# Designing a minibinder against a Rhodococcus MerR regulator

Our target is a DNA-binding transcriptional regulator of the MerR family, from Rhodococcus.

Here is its sequence, which may be one domain of the protein: MTRTSGISEPPGLYAISATAELSGFTIGTLRLYEQYGLITPTRTKGGARRYSDADLTRLGRITELIADGINLVGIRRVLELEESTAALRRDNRRLSEDNTQLRTERKASSS

And here is our starting minibinder, 76 residues long: MFSAILQLMLKQAEVRFRAARSSEEVREVAERFLDRLAAAREFGQDPEDVDEARRIVRRMARERMKKVLREERRRQ

Modelled complex:
């Protein structure tokens, strides 16, 4: 068995070699995706790349978009739009909940 | 609840089974992903989650194989 078991990793973060082996992407492809801005791994104090759970989820979405025949520039734009839409939906939900709470508090204080 | 790496593997398997056009391709995809999932235990993945993910891959393979074999019979 020849995996990179000697590398200490925090939970939910993966070294580039582990990410490549588990995901089936080559190390070169992972670096290319970073260069194109599709994933943004963090760095250790020693400069080594670490891939998060969010990076792995994004790699899954990239897999789908490649299968749909979308090139890397297009994939980046789709990912950006999807993330912006998700953020706006969260903000809208939060504001709606806040408005409901404020209406309840205003009603409770008026007599 | 699957870890992000197991979710990635299942997503990739789904894409590859959808693209498989022959019984041999279906078997090759299944073997590849079952082997990768088995190895994932050595990368700290929960054994129960790995076993469940392997069951899902086997189900994908069976469903894809049905479609491919039906197509092969129609061509003969």
């Amino acid at each position: 068995m020849t995996r990179t078991s000697g590398i200490s990793e925090p939970p939910g973060l993966y070294a580039i070699s582990a990410t490549a082996e588990l995901s089936g992407f080559t190390i070169g492809t992972l670096r290319l995706y970073e260069q194109y801005g599709l994933i943004t791994p963090t760095r250790t104090k020693g400069g080594a790349r670490r891939y998060s759970d969010a990076d792995l989820t994004r790699l899954g979405r990239i897999t789908e978009l490649i299968a749909d025949g979308i090139n890397l520039v297009g994939i980046r734009r789709v990912l950006e739009l999807e993330e912006s839409t998700a953020a706006l939906r969260r903000d809208n939900r939060r504001l709606s909940e806040d408005n409901t709470q404020l209406r309840t508090e205003r009603k409770a204080s008026s007599s | 609840m699957f870890s992000a790496i197991l979710q990635l593997m299942l997503k990739q398997a789904e894409v590859r089974f959808r693209a498989a056009r022959s019984s041999e391709e279906v078997r090759e995809v299944a073997e590849r992903f079952l082997d990768r999932l088995a190895a994932a235990r050595e990368f700290g993945q929960d054994p129960e989650d790995v076993d469940e993910a392997r069951r899902i891959v086997r189900r994908m393979a069976r469903e894809r194989m049905k479609k491919v074999l039906r197509e092969e019979r129609r061509r003969q």

The site has two sides. On one, the target's Glu21, Leu22 and Ser23 finish a helix, with Tyr14 and Phe25 in the flanking loops. On the other, a helix presents Asp53, Leu56, Leu59, Thr63 and Glu64. The binder's first helix spans both sides, and its second lies beside the target's Leu22.

Every structure and outcome here is computed, so each verdict comes from a prediction and none from an experiment. We compare each design with its parent, meaning the best design so far.

## Around the target's Leu22 and Leu56

We begin with I5M+F43L. The binder's Ile5, on helix 1, rests against the target's Leu22 and Leu56, while Phe43, on helix 2, covers the target's Ala18, Glu21 and Leu22. The pair is predicted to make a far tighter binder. Met5 keeps both leucines and adds the target's Tyr14, while Leu43 touches only Leu22. Methionine's longer reach is a plausible reason, but we cannot divide the credit between the edits. Both go forward.

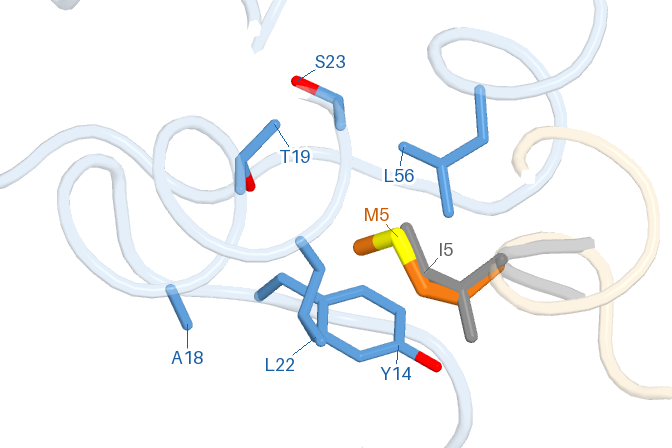
I5M among the target's Tyr14, Leu22 and Leu56, with the old side chain in gray, the new one in orange and target residues in blue. Each close-up shows one of several predicted models, with close polar atoms joined by dashes; the description keeps to bonds found in a majority of the models.

Next comes A4R+L8I, both on helix 1. Ala4 sits against the target's Asp53 and Leu56, and Leu8 against its Ser23 and Leu59. With these edits, the modelled association seems to deteriorate sharply. The binder has no reliable placement, so we have no new contacts to read. Arginine may crowd a small space, or isoleucine's branch near the backbone may fit poorly.

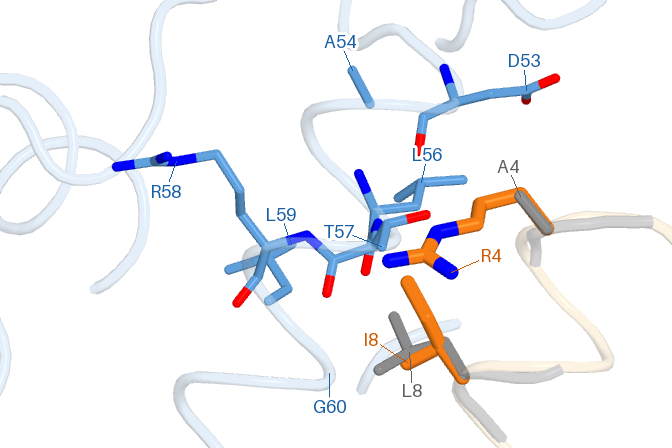
A4R+L8I laid onto the parent's pose, near the target's Asp53, Leu56 and Leu59.

Now take L8M alone, replacing the same leucine over the target's Ser23 and Leu59. The predicted interaction loses a great deal of strength against the parent. Again the pose is uncertain. Since methionine is also hydrophobic and similar in size, we can infer that leucine's particular shape matters here.

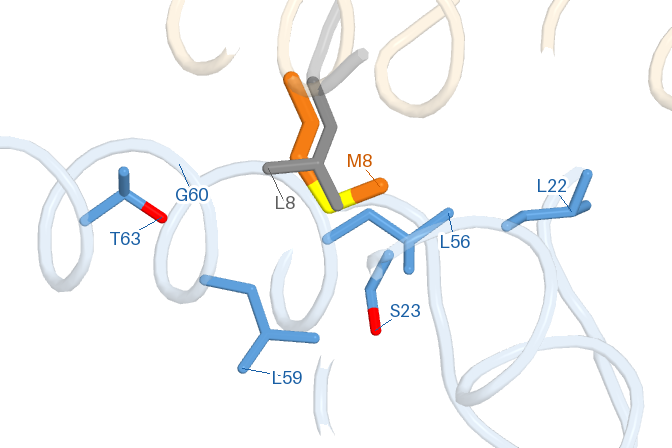
L8M beside the target's Ser23, Leu56 and Leu59.

## Beside the target's Tyr14

Q45M changes a binder loop residue whose glutamine hydrogen-bonds to the target's Tyr14. This variant is expected to bind more strongly, and it becomes the parent. Met45 only grazes Tyr14 and Leu22. Perhaps a nonpolar side chain suits the edge of this patch better than an amide does, though such light contact hardly explains the gain.

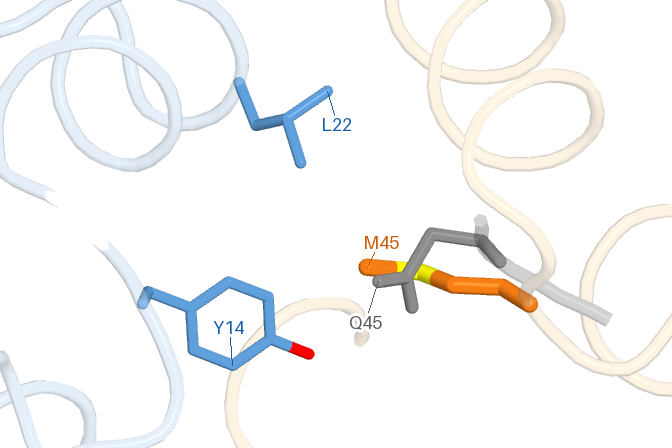
Q45M beside the target's Tyr14 and Leu22.

M5V puts a short, branched side chain where the binder's methionine spans the target's Tyr14, Leu22 and Leu56. The predicted outcome is a large loss of affinity. Val5 still meets Tyr14 and Leu22 but gives up Leu56, which suggests that this position needs enough length to bridge both sides of the site.

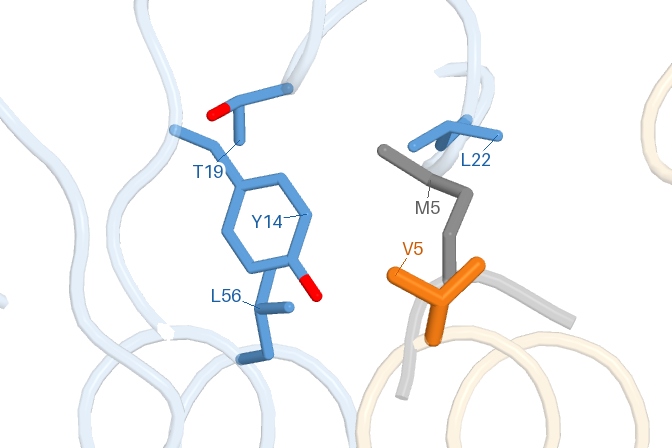
M5V among the target's Tyr14, Thr19, Leu22 and Leu56.

## The target's Glu64 and the helix end at Ser23

K11E reverses a charge on helix 1, where Lys11 lies against the target's Gly60 and forms a salt bridge with its Glu64. By prediction, this makes a looser binder than the parent. Glu11 now sits close to Glu64, so an attraction has probably turned into a repulsion.

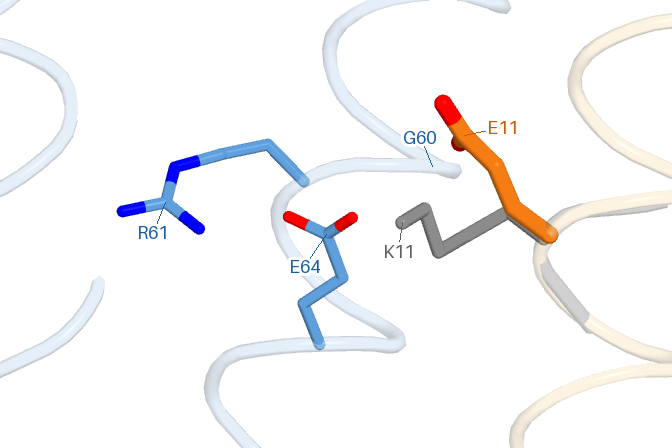
K11E facing the target's Gly60, Arg61 and Glu64.

Over on helix 2, R36Y replaces an arginine that hydrogen-bonds to the backbone of the target's Ser23. With tyrosine there, the computed association seems to deteriorate badly, and no dependable pose emerges. The end of a helix exposes carbonyl oxygens, which suit arginine's flexible, positively charged hydrogen-bond donor. A rigid phenol may be unable to serve them.

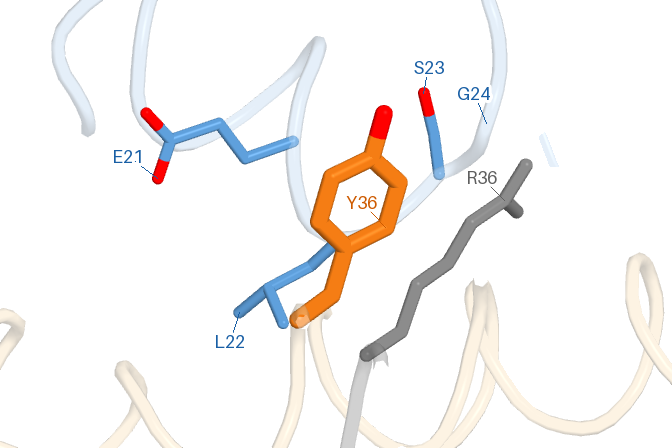
R36Y next to the target's Glu21, Leu22, Ser23 and Gly24.

F33W enlarges a ring on the same binder helix, where Phe33 makes no lasting contact with the target. The modelled interaction gains strength over the parent, and we carry the edit forward. Trp33 now leans on the target's Ser23, and its neighbors adjust. The binder's Gln12 picks up the target's Phe25 and trades packing against Thr63 for a hydrogen bond to it. The binder's Arg36 shifts its hydrogen bond from the backbone of Ser23 to that of Glu21. The larger ring may help both by reaching the target and by settling these polar contacts.

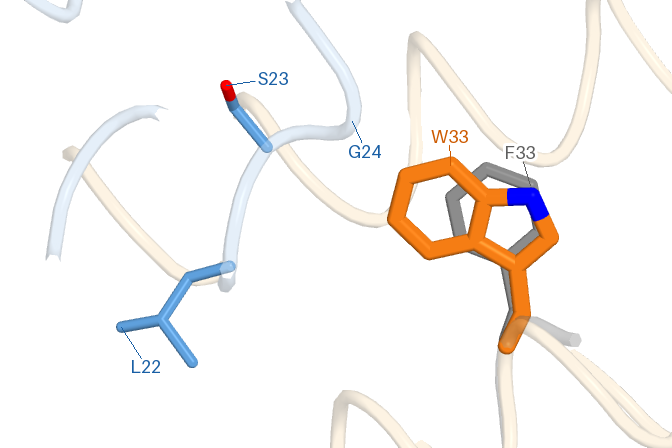
F33W beside the target's Leu22, Ser23 and Gly24.

## Across the middle of the site

On that new parent we try L8M+L43M. The binder's Leu8 nestles among the target's Ser23, Leu56 and Leu59, and Leu43 touches the target's Leu22. The variant is predicted to bind much less strongly. Met8 keeps the same partners, and Met43 even adds the target's Ala18 and a backbone hydrogen bond to the target's Ser8. However, the binder's Gln12 loses its bond to the Ser23 backbone. Given how L8M fares alone, it is the likelier culprit, perhaps through a poorer fit of helix 1.

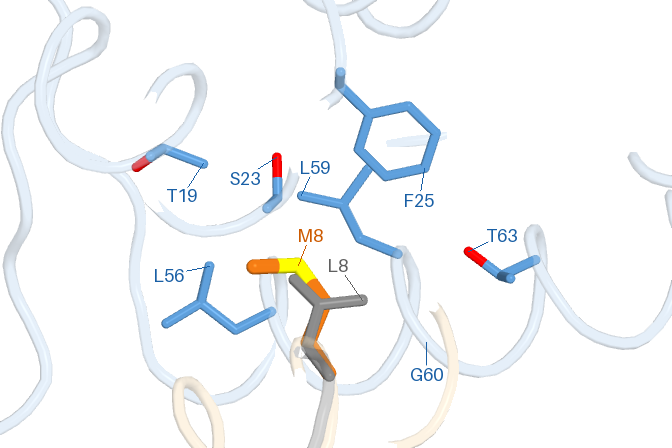
L8M among the target's Ser23, Phe25, Leu56 and Leu59.

A39R puts arginine on helix 2, where alanine just brushes the target's Leu22. The predicted outcome is essentially no change in affinity, so the parent stays. Arg39 lies against the target's Glu21 and Leu22 and makes a salt bridge with Glu21, while the binder's Arg36 loses its contact with Leu22. The gain and loss may cancel, and a salt bridge exposed to water is often worth little anyway.

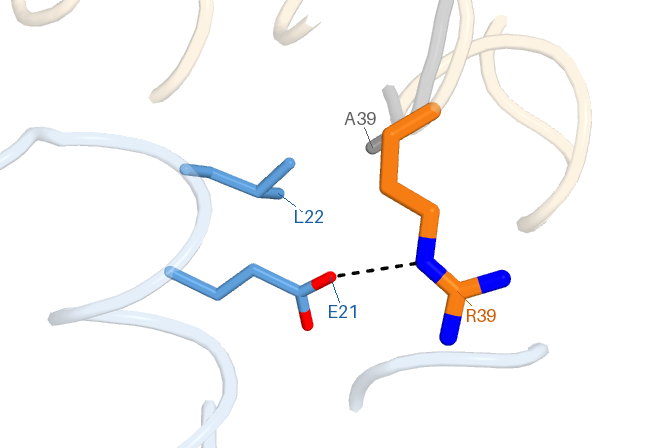
A39R beside the target's Glu21 and Leu22.

Q12K+A40I edits helices 1 and 2 together. Gln12 hydrogen-bonds to the target's Ser23 backbone and Thr63 and rests on its Phe25, while Ala40 scarcely reaches its Leu22. The pair is expected to make a far looser binder, with no trustworthy pose. Lysine cannot both donate and accept hydrogen bonds as glutamine does, and isoleucine may crowd Leu22. Either could be responsible.

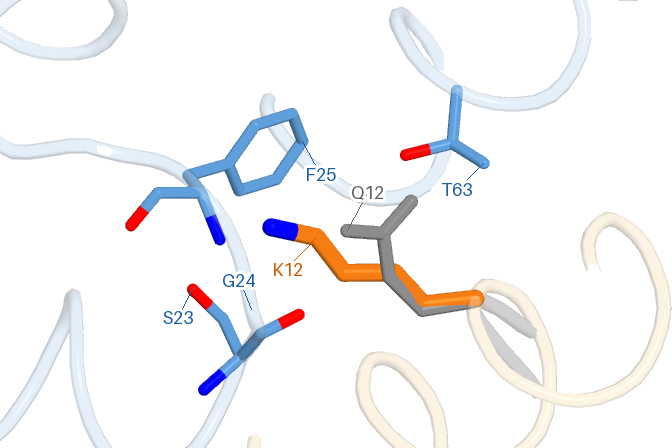
Q12K laid onto the parent's pose, near the target's Ser23, Phe25 and Thr63.

## Helix 1 and the target's hydrophobic patch

M5Q+K11Q brings in two glutamines. Met5 contacts the target's Tyr14, Leu22 and Leu56, and Lys11 now touches its Thr63 while pairing with Glu64. With these edits, the modelled association seems to deteriorate severely. The placement is too uncertain to inspect, but a polar amide on a nonpolar patch and a missing salt bridge could both contribute.

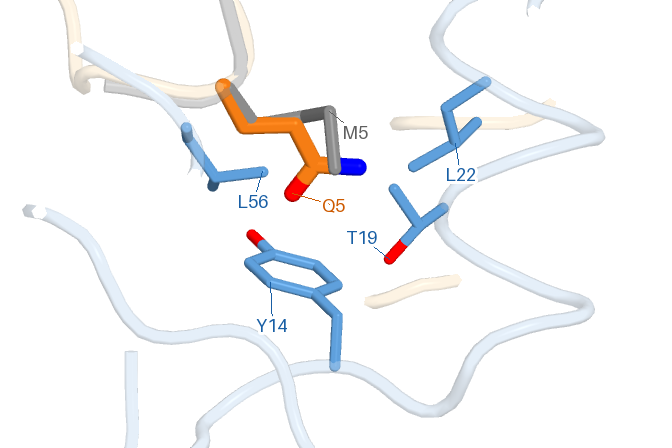
M5Q laid onto the parent's pose, among the target's Tyr14, Leu22 and Leu56.

What about an aromatic ring? M5Y offers one to the same target residues, Tyr14, Leu22 and Leu56. The predicted interaction loses much of the parent's strength, and the binder finds no convincing position. Tyrosine may be too broad and stiff for a space that methionine can bend into.

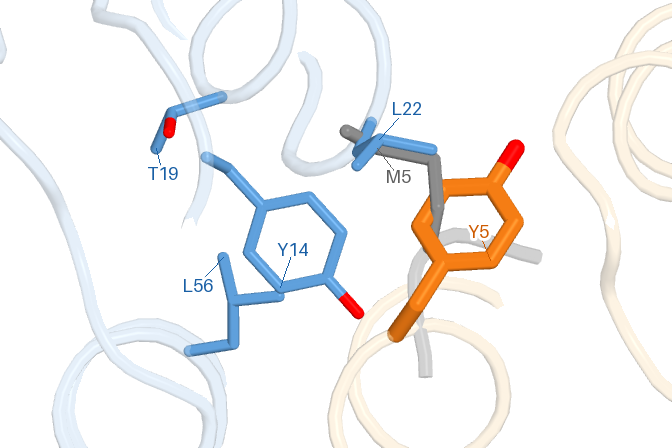
M5Y among the target's Tyr14, Thr19, Leu22 and Leu56.

M5Q+L8D changes that methionine together with the binder's Leu8, which contacts the target's Ser23, Leu56 and Leu59. This variant is computed to bind far less strongly. We have no reliable pose, but burying an amide and a carboxylate against leucines would strip them of water with little in return.

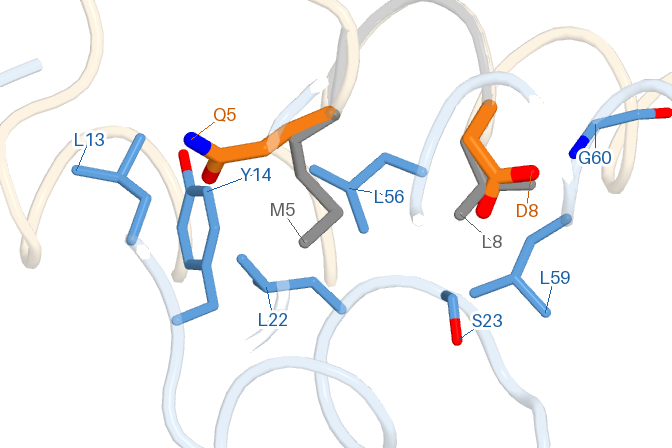
M5Q+L8D laid onto the parent's pose, near the target's Tyr14, Leu22, Leu56 and Leu59.

## The rim and the binder's outer surface

A38E adds a negative charge on helix 2, at an alanine with no consistent target contact. The predicted outcome is a loss of affinity. Glu38 makes no consistent contact either, and the only change is that the binder's Met5 also touches the target's Thr19. The contacts do not explain this result.

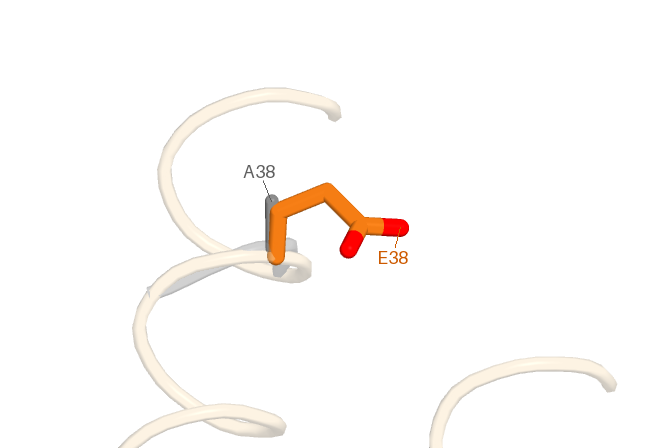
A38E with the parent laid onto the new pose and no target residue close enough to draw.

V15A trims a helix 1 side chain that rests on the target's Thr63. In the prediction, the binder is neither tighter nor looser, and we keep valine. Ala15 only skims Thr63, so this contact appears to contribute little.

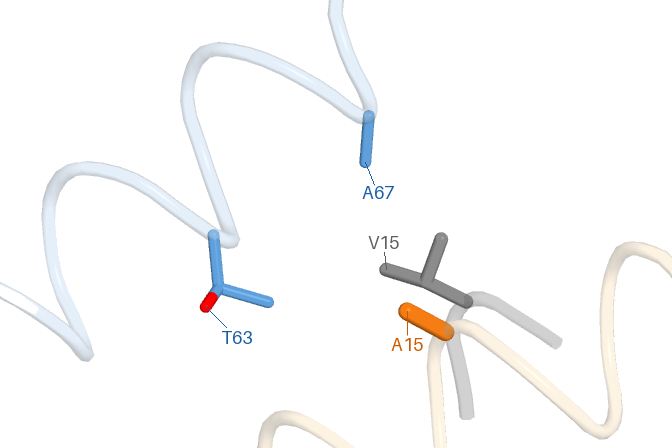
V15A near the target's Thr63 and Ala67.

K67E reverses a charge on the binder's third helix, where the lysine has no regular partner on the target. The modelled association seems to hold, and the parent stays. Glu67 finds no partner either, which probably explains why this reversal is tolerated when K11E is not.

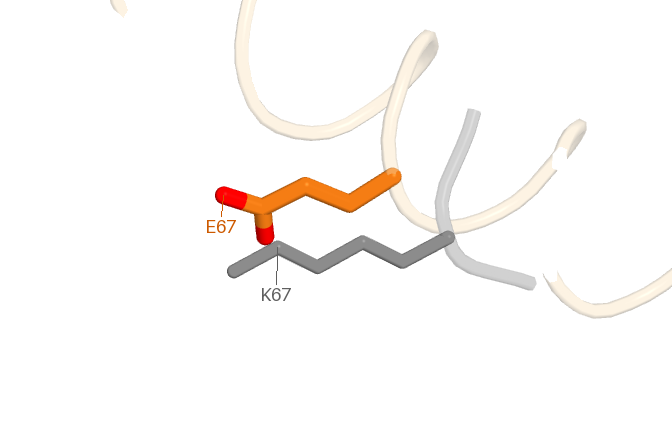
K67E, with no target residue near enough to show.

R54Q removes a charge from helix 3, again at a residue without sustained target contact. The predicted interaction keeps about the strength of the parent, and the edit is not adopted. Gln54 also stays clear of the target. The binder's Arg36 loses its packing against the target's Leu22, apparently at little cost.

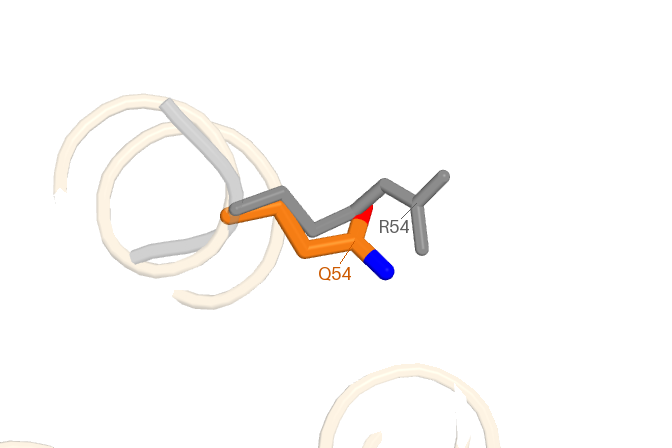
R54Q, with no target residue within drawing distance.

## The target's backbone at Glu21

R36F puts phenylalanine on helix 2, where the parent's arginine hydrogen-bonds to the backbone of the target's Glu21 and lies against its Leu22. The variant is predicted to bind much less strongly. Phe36 touches the target's Glu21 and Gly24, but its ring cannot supply that hydrogen bond, and the binder's Trp33 loses contact with Ser23. Together with R36Y, this suggests that aromatic bulk is a poor substitute for arginine's hold on the backbone.

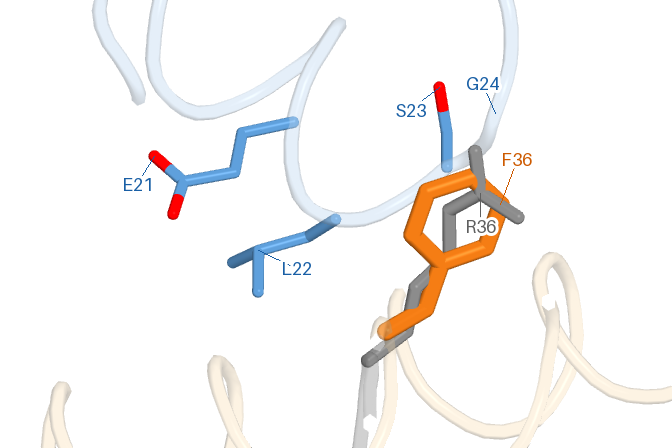
R36F beside the target's Glu21, Leu22, Ser23 and Gly24.

## The whole interface

Our best design carries I5M+F33W+F43L+Q45M and is predicted to bind far better than the starting one, with a confidently modelled interface.

Here is its sequence: MFSAMLQLMLKQAEVRFRAARSSEEVREVAERWLDRLAAARELGMDPEDVDEARRIVRRMARERMKKVLREERRRQ

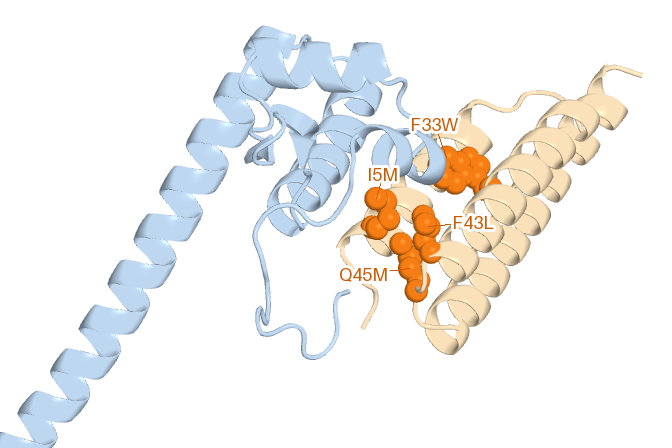
The final complex, with the target in pale blue, the binder in pale orange and the side chains that differ from the start as orange spheres.

So what does this target want? The predictions favor well-fitted hydrophobic side chains on binder helix 1. Position 5 does best with a long, flexible methionine spanning the target's Tyr14, Leu22 and Leu56, and position 8 with leucine against its Ser23, Leu56 and Leu59. Around that core, they favor tryptophan at binder position 33, on the target's Ser23, and methionine at 45, which ends up against its Tyr14.

They also favor keeping the binder's Arg36 bonded to the target's backbone and its Lys11 paired with the target's Glu64. The binder's Gln12, linking the target's Ser23 and Thr63, looks worth keeping too, although it changes only alongside another edit, as do Ala4 and Leu43. The edits tried at binder positions 15, 39, 54 and 67 make little computed difference.

The predictions steer us away from short, aromatic or polar side chains at binder position 5, replacements for leucine at 8, rings at 36, and glutamate at 11 or 38.